# Mutating a minibinder against a GRAM domain-containing protein

The target, a GRAM domain-containing protein from Cytophagales: MAFQLPKNEILQGKWTFHYLSPTKNKYNGILYLTKKNLYFEGNFQIENLSVSAIEGGFVIPLDEINAVAPLRVMFIFNQLHIQMKDKEVHIFDRGVLPVGGVMKKIEEYRRK

The starting minibinder, 67 residues long: DFIEEAREGLRYFLQQARDNLNNPDEDDDEAAAAFGGGGSKEDIRAYFAKKLPEFLKYVIKQLKANQ

Backbone model:
């Protein structure tokens, strides 16, 4: 079943990212932002992830995020690092595209 | 192994360039803005053409530092 946002949540932004699994695999997908949640739509068939899994992806509630930070890799590649309150870190790679605007929108709603 | 990381980085870079040139992401208007101008294929080519020398200079600098 394809991913769909809950009907009571309004999309605030969406971006293409690669999710970096704990085993260093990259999963191409779309990161959706609402006022309450981040949803990543990707193909997670084999990974045992400690996030809330949904069919075709997973969800990160904004109120469970402890910190959001950018990281530069190999000088030109940009990653978005999301640290959860339980200390797990999720890594979203945007390649050569910047992550500052994405981070700003996440912080806009996370702080509420 | 840095050489292998650099090789994978180059492969990833070229794949991202190919993907954006062949299948522009209509659902990510911020991608078009990041490329500059109107986000045309020429703008996309120019963005990646600017980034490639930056990456290669970094790789060369790291190889010299490891001598």
């Amino acid at each position: 079943m394809a991913f769909q946002l809950p009907k009571n949540e309004i999309l605030q932004g969406k971006w293409t990212f690669h999710y970096l699994s704990p085993t260093k695999n990259k999963y191409n997908g779309i990161l959706y932002l609402t006022k309450k949640n981040l949803y990543f739509e990707g193909n997670f068939q084999i990974e045992n992830l400690s996030v809330s899994a949904i069919e075709g992806g997973f969800v990160i509630p904004l109120d469970e995020i402890n910190a959001v930070a950018p990281l530069r890799v190999m000088f030109i590649f940009n990653q978005l690092h999301i640290q959860m309150k339980d200390k797990e870190v999720h890594i979203f790679d945007r390649g050569v595209l910047p992550v500052g605007g994405v981070m700003k929108k996440i912080e806009e709603y996370r702080r509420k | 192994d840095f050489i292998e990381e650099a090789r994978e980085g180059l492969r990833y870079f070229l794949q991202q360039a190919r993907d954006n040139l062949n299948n522009p992401d209509e659902d990510d208007d911020e991608a078009a803005a990041a490329f500059g101008g109107g986000g045309s294929k020429e703008d996309i080519r120019a963005y990646f053409a600017k980034k490639l020398p930056e990456f290669l200079k970094y790789v060369i600098k790291q190889l010299k530092a490891n001598q």

The site combines the target's hydrophobic stretches Met74–Phe77 and Val96–Pro98 with strand residues including Lys14, Trp15, Thr16, Asp93 and Arg94. The binder's three helices cover the hydrophobic part, while an acidic loop reaches toward the strands. All structures and changes in binding here come from computation, not experiment.

Each variant is built on, and compared with, the best design so far. Residues belong to the binder unless assigned to the target.

## Tyr12→Asp and Ala31→Ile

The predicted affinity of the Tyr12→Asp, Ala31→Ile variant comes out far behind the start. Tyr12, in helix 1, lies against the target's Phe77 and Gly95 and hydrogen-bonds to its Asp93. Aspartate exchanges all this for a salt bridge to target Lys26, probably a poor trade, although Ile31, now against target Leu97, may share the blame.

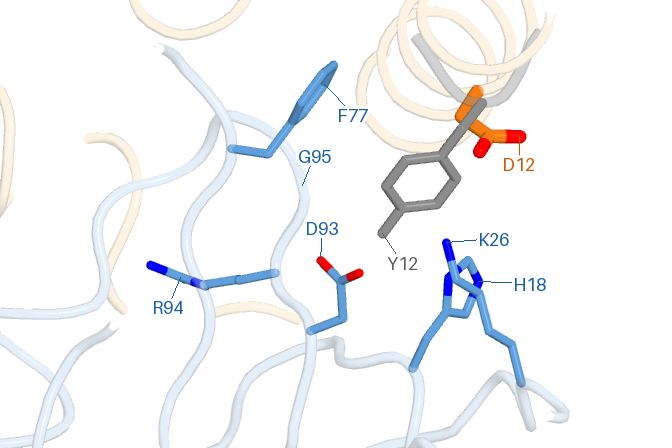
Tyr12→Asp, old side chain gray and new orange, with target residues including Lys26, Phe77 and Asp93 in blue. Here and below, any dashes link polar atoms that lie close in one sampled model; a bond that most other predictions lack is treated as absent in the text.

## Gly9→Val and Phe35→Tyr

If Gly9→Val and Phe35→Tyr are introduced, the target is expected to find the binder a far looser partner. Gly9 originally grazes target Phe77, and Phe35 rests on target Leu97. The variant cannot be placed reliably, so crowding by valine or burial of the new hydroxyl remains conjecture.

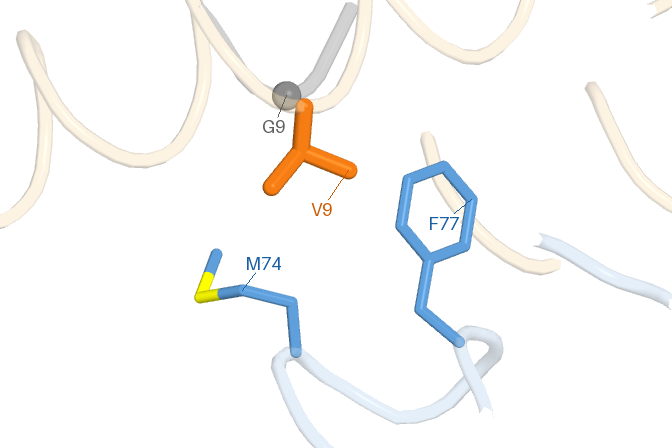
Gly9→Val beside the target's Met74 and Phe77.

## Gly38→Ser and Asp43→Asn

The computed effect of Gly38→Ser with Asp43→Asn on binding is negative. Neither loop position 38 nor position 43 in helix 3 engages the target steadily, before or after. Elsewhere, Glu30 leaves target Trp15 for the backbone of target Gly101 and Val102, but the contacts offer no clear explanation.

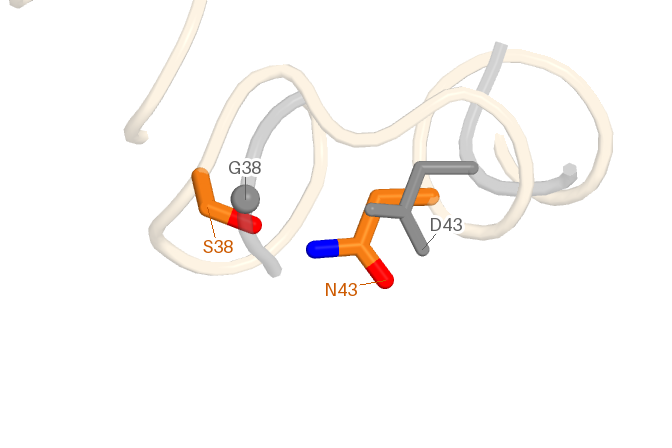
Gly38→Ser and Asp43→Asn, with no target residue near enough to draw.

## Tyr47→Phe and Phe48→Met

The Tyr47→Phe, Phe48→Met variant shows essentially unchanged predicted binding and is not kept. Both helix 3 positions still cover target Val96, although the hydrogen bond to its backbone goes with the tyrosine hydroxyl. Hydrophobic coverage seems to matter more here than that bond.

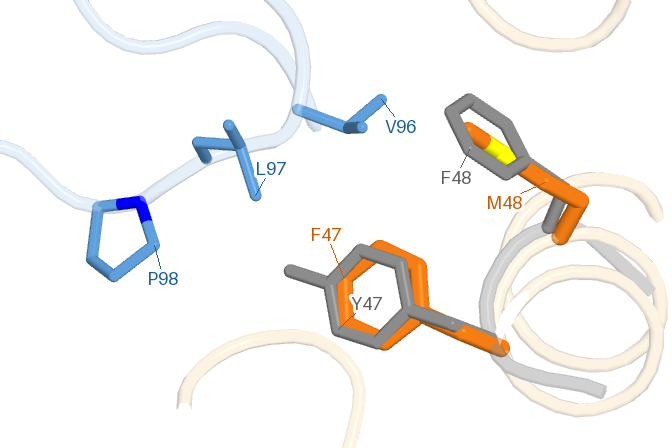
Tyr47→Phe and Phe48→Met with the target's Val96, Leu97 and Pro98.

## Gly9→Ala and Tyr12→Phe

With Gly9→Ala and Tyr12→Phe, the binder is predicted to hold the target far less avidly. Ala9 touches target Met74 and Phe77. Phe12 keeps a ring on target Phe77 but cannot hydrogen-bond to the target's Asp93 or Gly95 backbone, and Asp28 also loses contacts. The missing hydroxyl is a plausible cause, though its effect cannot be separated from the added methyl at position 9.

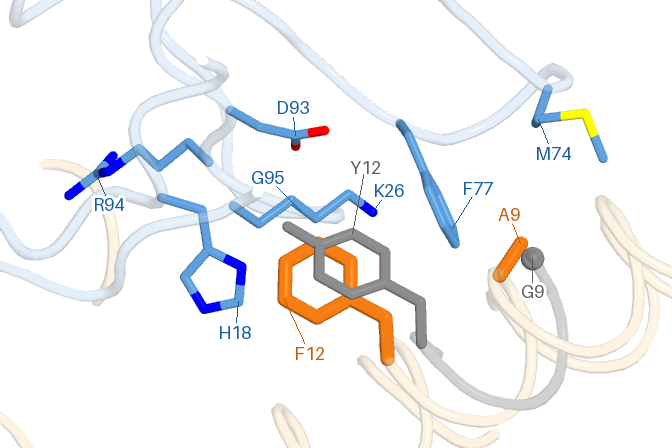
Tyr12→Phe and Gly9→Ala among target residues including Met74, Phe77, Asp93 and Gly95.

## Asn20→Trp and Asp27→Glu

In modelled affinity, the Asn20→Trp, Asp27→Glu variant comes out ahead and becomes the best design so far. Asn20 has no lasting contact, whereas the broad indole reaches from helix 1 to target Thr16 and Leu97. The longer Glu27 keeps the salt bridge to target Lys14 and also lies against that side chain. Either mutation could help by burying more surface, and both are carried forward.

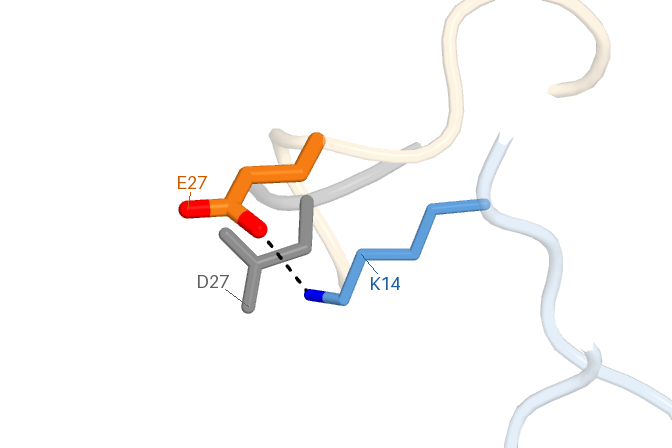
Asp27→Glu beside the target's Lys14.

## Tyr12→His and Asp25→Glu

Introducing Tyr12→His and Asp25→Glu leaves the binder, by prediction, about as tight a partner, and neither is kept. Histidine retains the contact with target Phe77 and the hydrogen bond to target Asp93, suggesting that a ring with a donor is what position 12 needs. Glu25 lets go of target Lys14 and Thr16, perhaps offset by a new bond from Asp28 to that threonine.

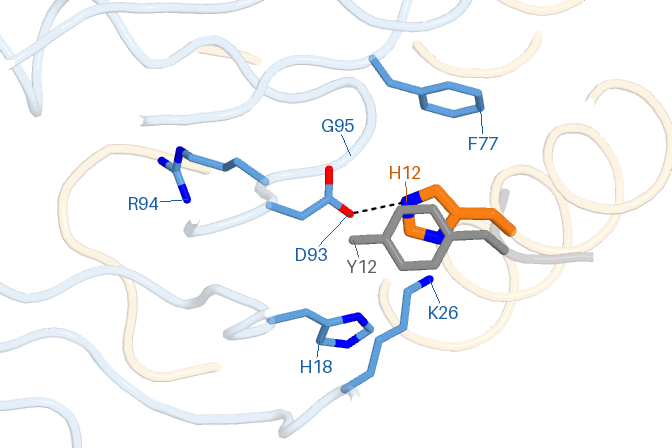
Tyr12→His with target residues including His18, Phe77 and Asp93.

## Glu5→Lys and Asp28→Arg

The predicted effect of Glu5→Lys with Asp28→Arg on binding is negative. Position 5 touches target Met74 either way. Asp28, however, sits against the target's Trp15, hydrogen-bonds to its Thr16 backbone and pairs with its Arg94. Arginine does none of this, and Asp25 and Glu27 lose polar contacts too, so charge reversal in the loop is the likelier cause.

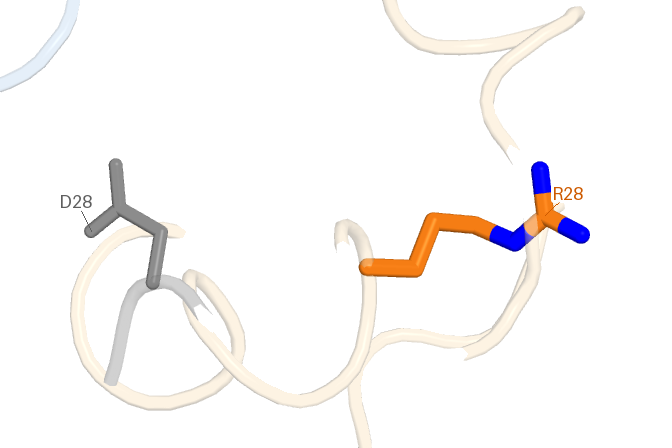
Asp28→Arg, with the old binder superposed on the new pose and no target residue near enough to draw.

## Trp20→Thr and Tyr47→Trp

The Trp20→Thr, Tyr47→Trp variant shows much poorer computed binding. The small threonine no longer reaches target Thr16 or Leu97. Trp47 extends to target Pro98 but gives up the hydrogen bond to the target's Val96 backbone. Since the Phe47 variant tolerates losing that bond, I suspect the removal of Trp20, though bulk at position 47 may also hurt.

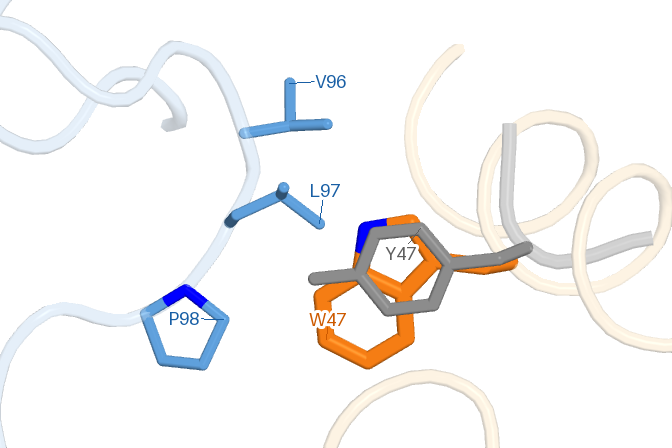
Tyr47→Trp with the target's Val96, Leu97 and Pro98.

## Asp25→Gln and Phe48→Asp

With Asp25→Gln and Phe48→Asp, the binder is expected to bind far less avidly. Beforehand, Asp25 bonds to target Lys14 and Thr16, and Phe48 covers target Val96; afterwards, no dependable pose emerges. Glu25 and Met48 are tolerated in other variants, which points tentatively to the cost of putting a charge in a hydrophobic position.

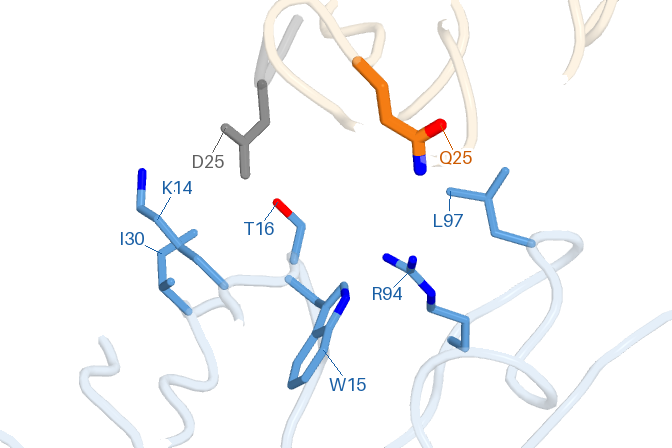
Asp25→Gln, superposed on the earlier design's pose, with target residues including Lys14, Trp15 and Thr16.

## Phe13→Ser and Tyr58→Phe

The predicted affinity of the Phe13→Ser, Tyr58→Phe variant falls far behind the best design so far. Position 58 stays on target Met74 and Phe75. Phe13 spans target Ile76, Phe77 and Val96, but serine reaches only the valine, adding a backbone hydrogen bond. The pose shifts and Tyr12 slips off target Phe77, suggesting that hydrophobic bulk at position 13 helps seat helix 1.

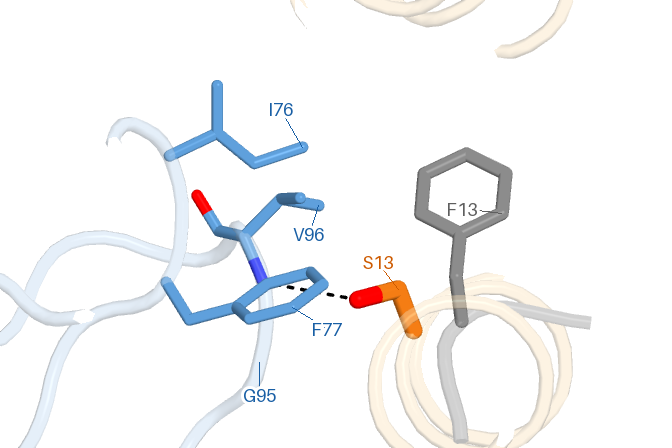
Phe13→Ser with the target's Ile76, Phe77, Gly95 and Val96.

## Leu10→Phe and Leu14→Arg

If Leu10→Phe and Leu14→Arg are built in, the target is predicted to find much the same partner. Neither helix 1 position makes steady contact with it in either form, which fits the neutral result. The leucines stay.

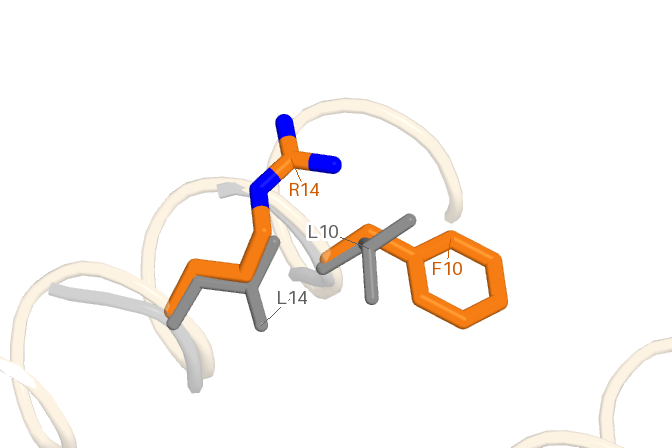
Leu10→Phe and Leu14→Arg, with no target residue within drawing range.

## Glu30→Tyr and Phe55→Lys

The modelled effect of Glu30→Tyr with Phe55→Lys on binding is strongly negative. Glu30 lies against target Trp15 and Gly101, and Phe55 against target Met74, Ile76 and Phe77. Lysine's charge probably suits that greasy patch poorly, but the variant has no trustworthy pose and Tyr30 may contribute.

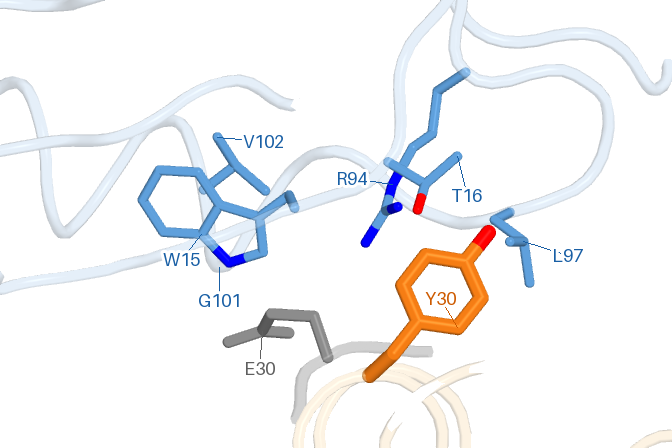
Glu30→Tyr, superposed on the earlier design's pose, with target residues including Trp15, Arg94 and Gly101.

## Tyr12→Thr and Phe55→Leu

The Tyr12→Thr, Phe55→Leu variant shows poorer predicted binding. Thr12 hydrogen-bonds to target Lys26 but abandons target Phe77 and Asp93. Leu55 holds target Ile76 and Phe77, while both it and Phe2 lose target Met74. Both smaller side chains thin the interface, and either could explain the decline.

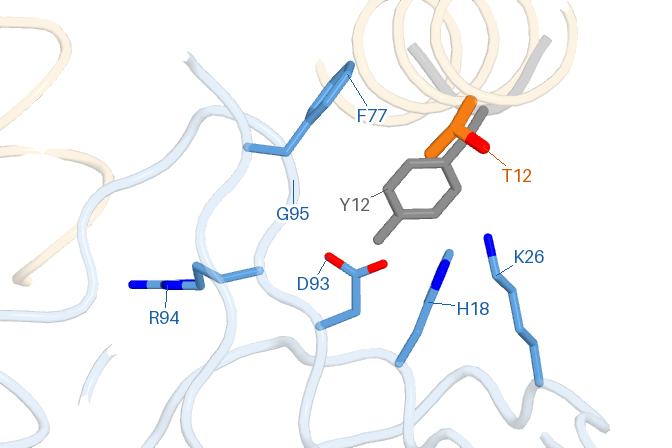
Tyr12→Thr with target residues including Lys26, Phe77 and Asp93.

## Phe13→Ile and Pro53→Arg

With Phe13→Ile and Pro53→Arg, the binder is predicted to bind more avidly, and both mutations join the best design so far. Ile13 keeps hydrophobic contact with target Phe77 and Val96, while Lys51 takes over target Ile76. Glu30 leaves target Trp15, meeting the target's Pro98 and bonding to its Gly101 backbone. Arg53 has no steady target contact, but replacing proline may stabilize helix 3. Neither mutation can be credited alone.

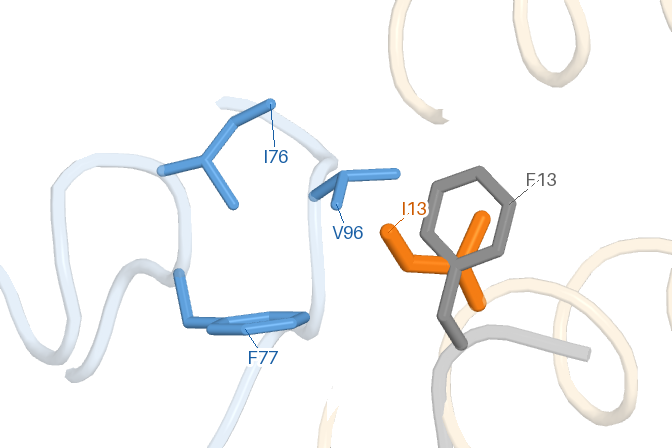
Phe13→Ile with the target's Ile76, Phe77 and Val96.

## Glu4→Arg and Asp29→Glu

The computed affinity of the Glu4→Arg, Asp29→Glu variant comes out about even, and it is not kept. Position 4 makes no steady contact either way, and Glu29 forfeits only a glancing touch on target Lys14. Both appear peripheral.

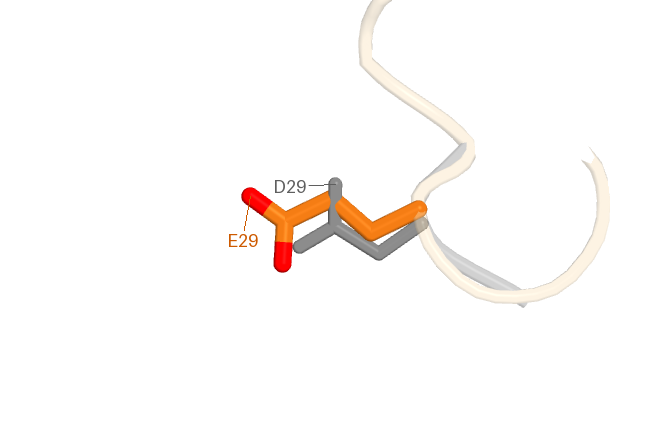
Asp29→Glu, with no target residue near enough to draw.

## Asp28→Gln and Ala34→Ile

Introducing Asp28→Gln and Ala34→Ile is expected to make the binder a far looser partner. Position 34 meets target Pro98 either way. Gln28 loses the aspartate's hold on target Trp15, Thr16 and Arg94, while Asp25 releases target Thr16 and Glu27 releases target Lys14. The resemblance to the Arg28 variant suggests that Asp28 anchors the loop, although neither variant isolates it.

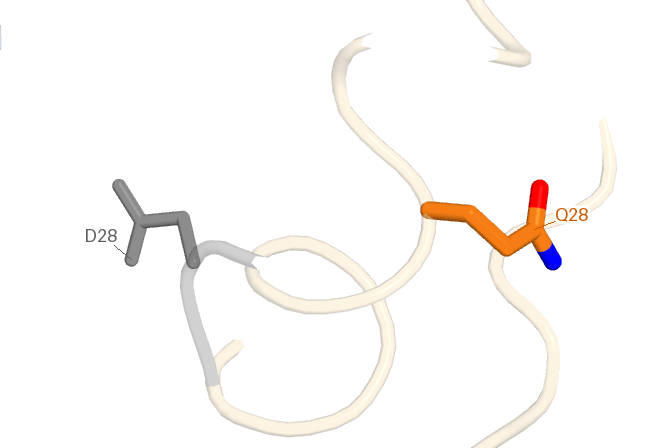
Asp28→Gln, with the old binder superposed on the new pose and no target residue within drawing range.

## The final design and what the target favors

The best design overall carries Phe13→Ile, Asn20→Trp, Asp27→Glu and Pro53→Arg. It is predicted to bind better than the start, with a confidently modelled interface.

Its sequence: DFIEEAREGLRYILQQARDWLNNPDEEDDEAAAAFGGGGSKEDIRAYFAKKLREFLKYVIKQLKANQ

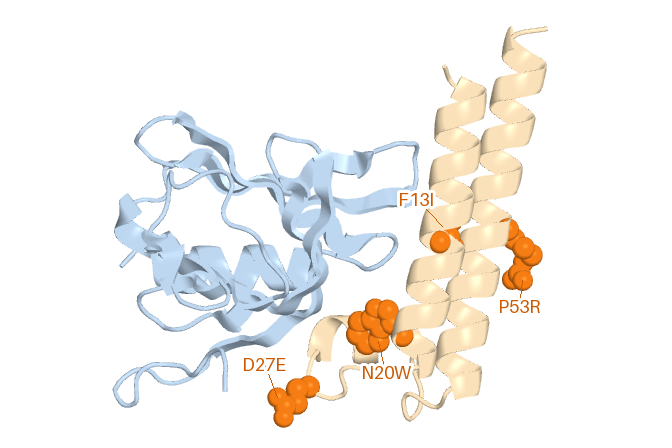
The final complex, target pale blue and binder pale orange, with side chains that differ from the start as orange spheres.

Because the mutations come in pairs, preferences at single positions are inferences. In helix 1, the predictions favor a hydrogen-bonding ring at position 12, tyrosine or histidine, against target Phe77 and Asp93. They also favor a substantial hydrophobe at 13 and tryptophan at 20, spanning target Thr16 and Leu97. Gln16 bonds to the backbone of target Arg94 and Val96, but is never varied.

In the loop, they favor aspartate at 28, facing target Arg94, and an acid at 27, glutamate in the best design, facing target Lys14. In helix 3, they favor hydrophobic cover: tyrosine or phenylalanine at 47 and phenylalanine or methionine at 48 over target Val96, with aromatic rings at 55 and 58 over target Met74–Phe77.

The predictions argue against charges at 48 or 55, small polar residues at 12, 13 or 20, and replacing Asp28. Enlarging Gly9 also looks risky, as both variants that do so fare far worse.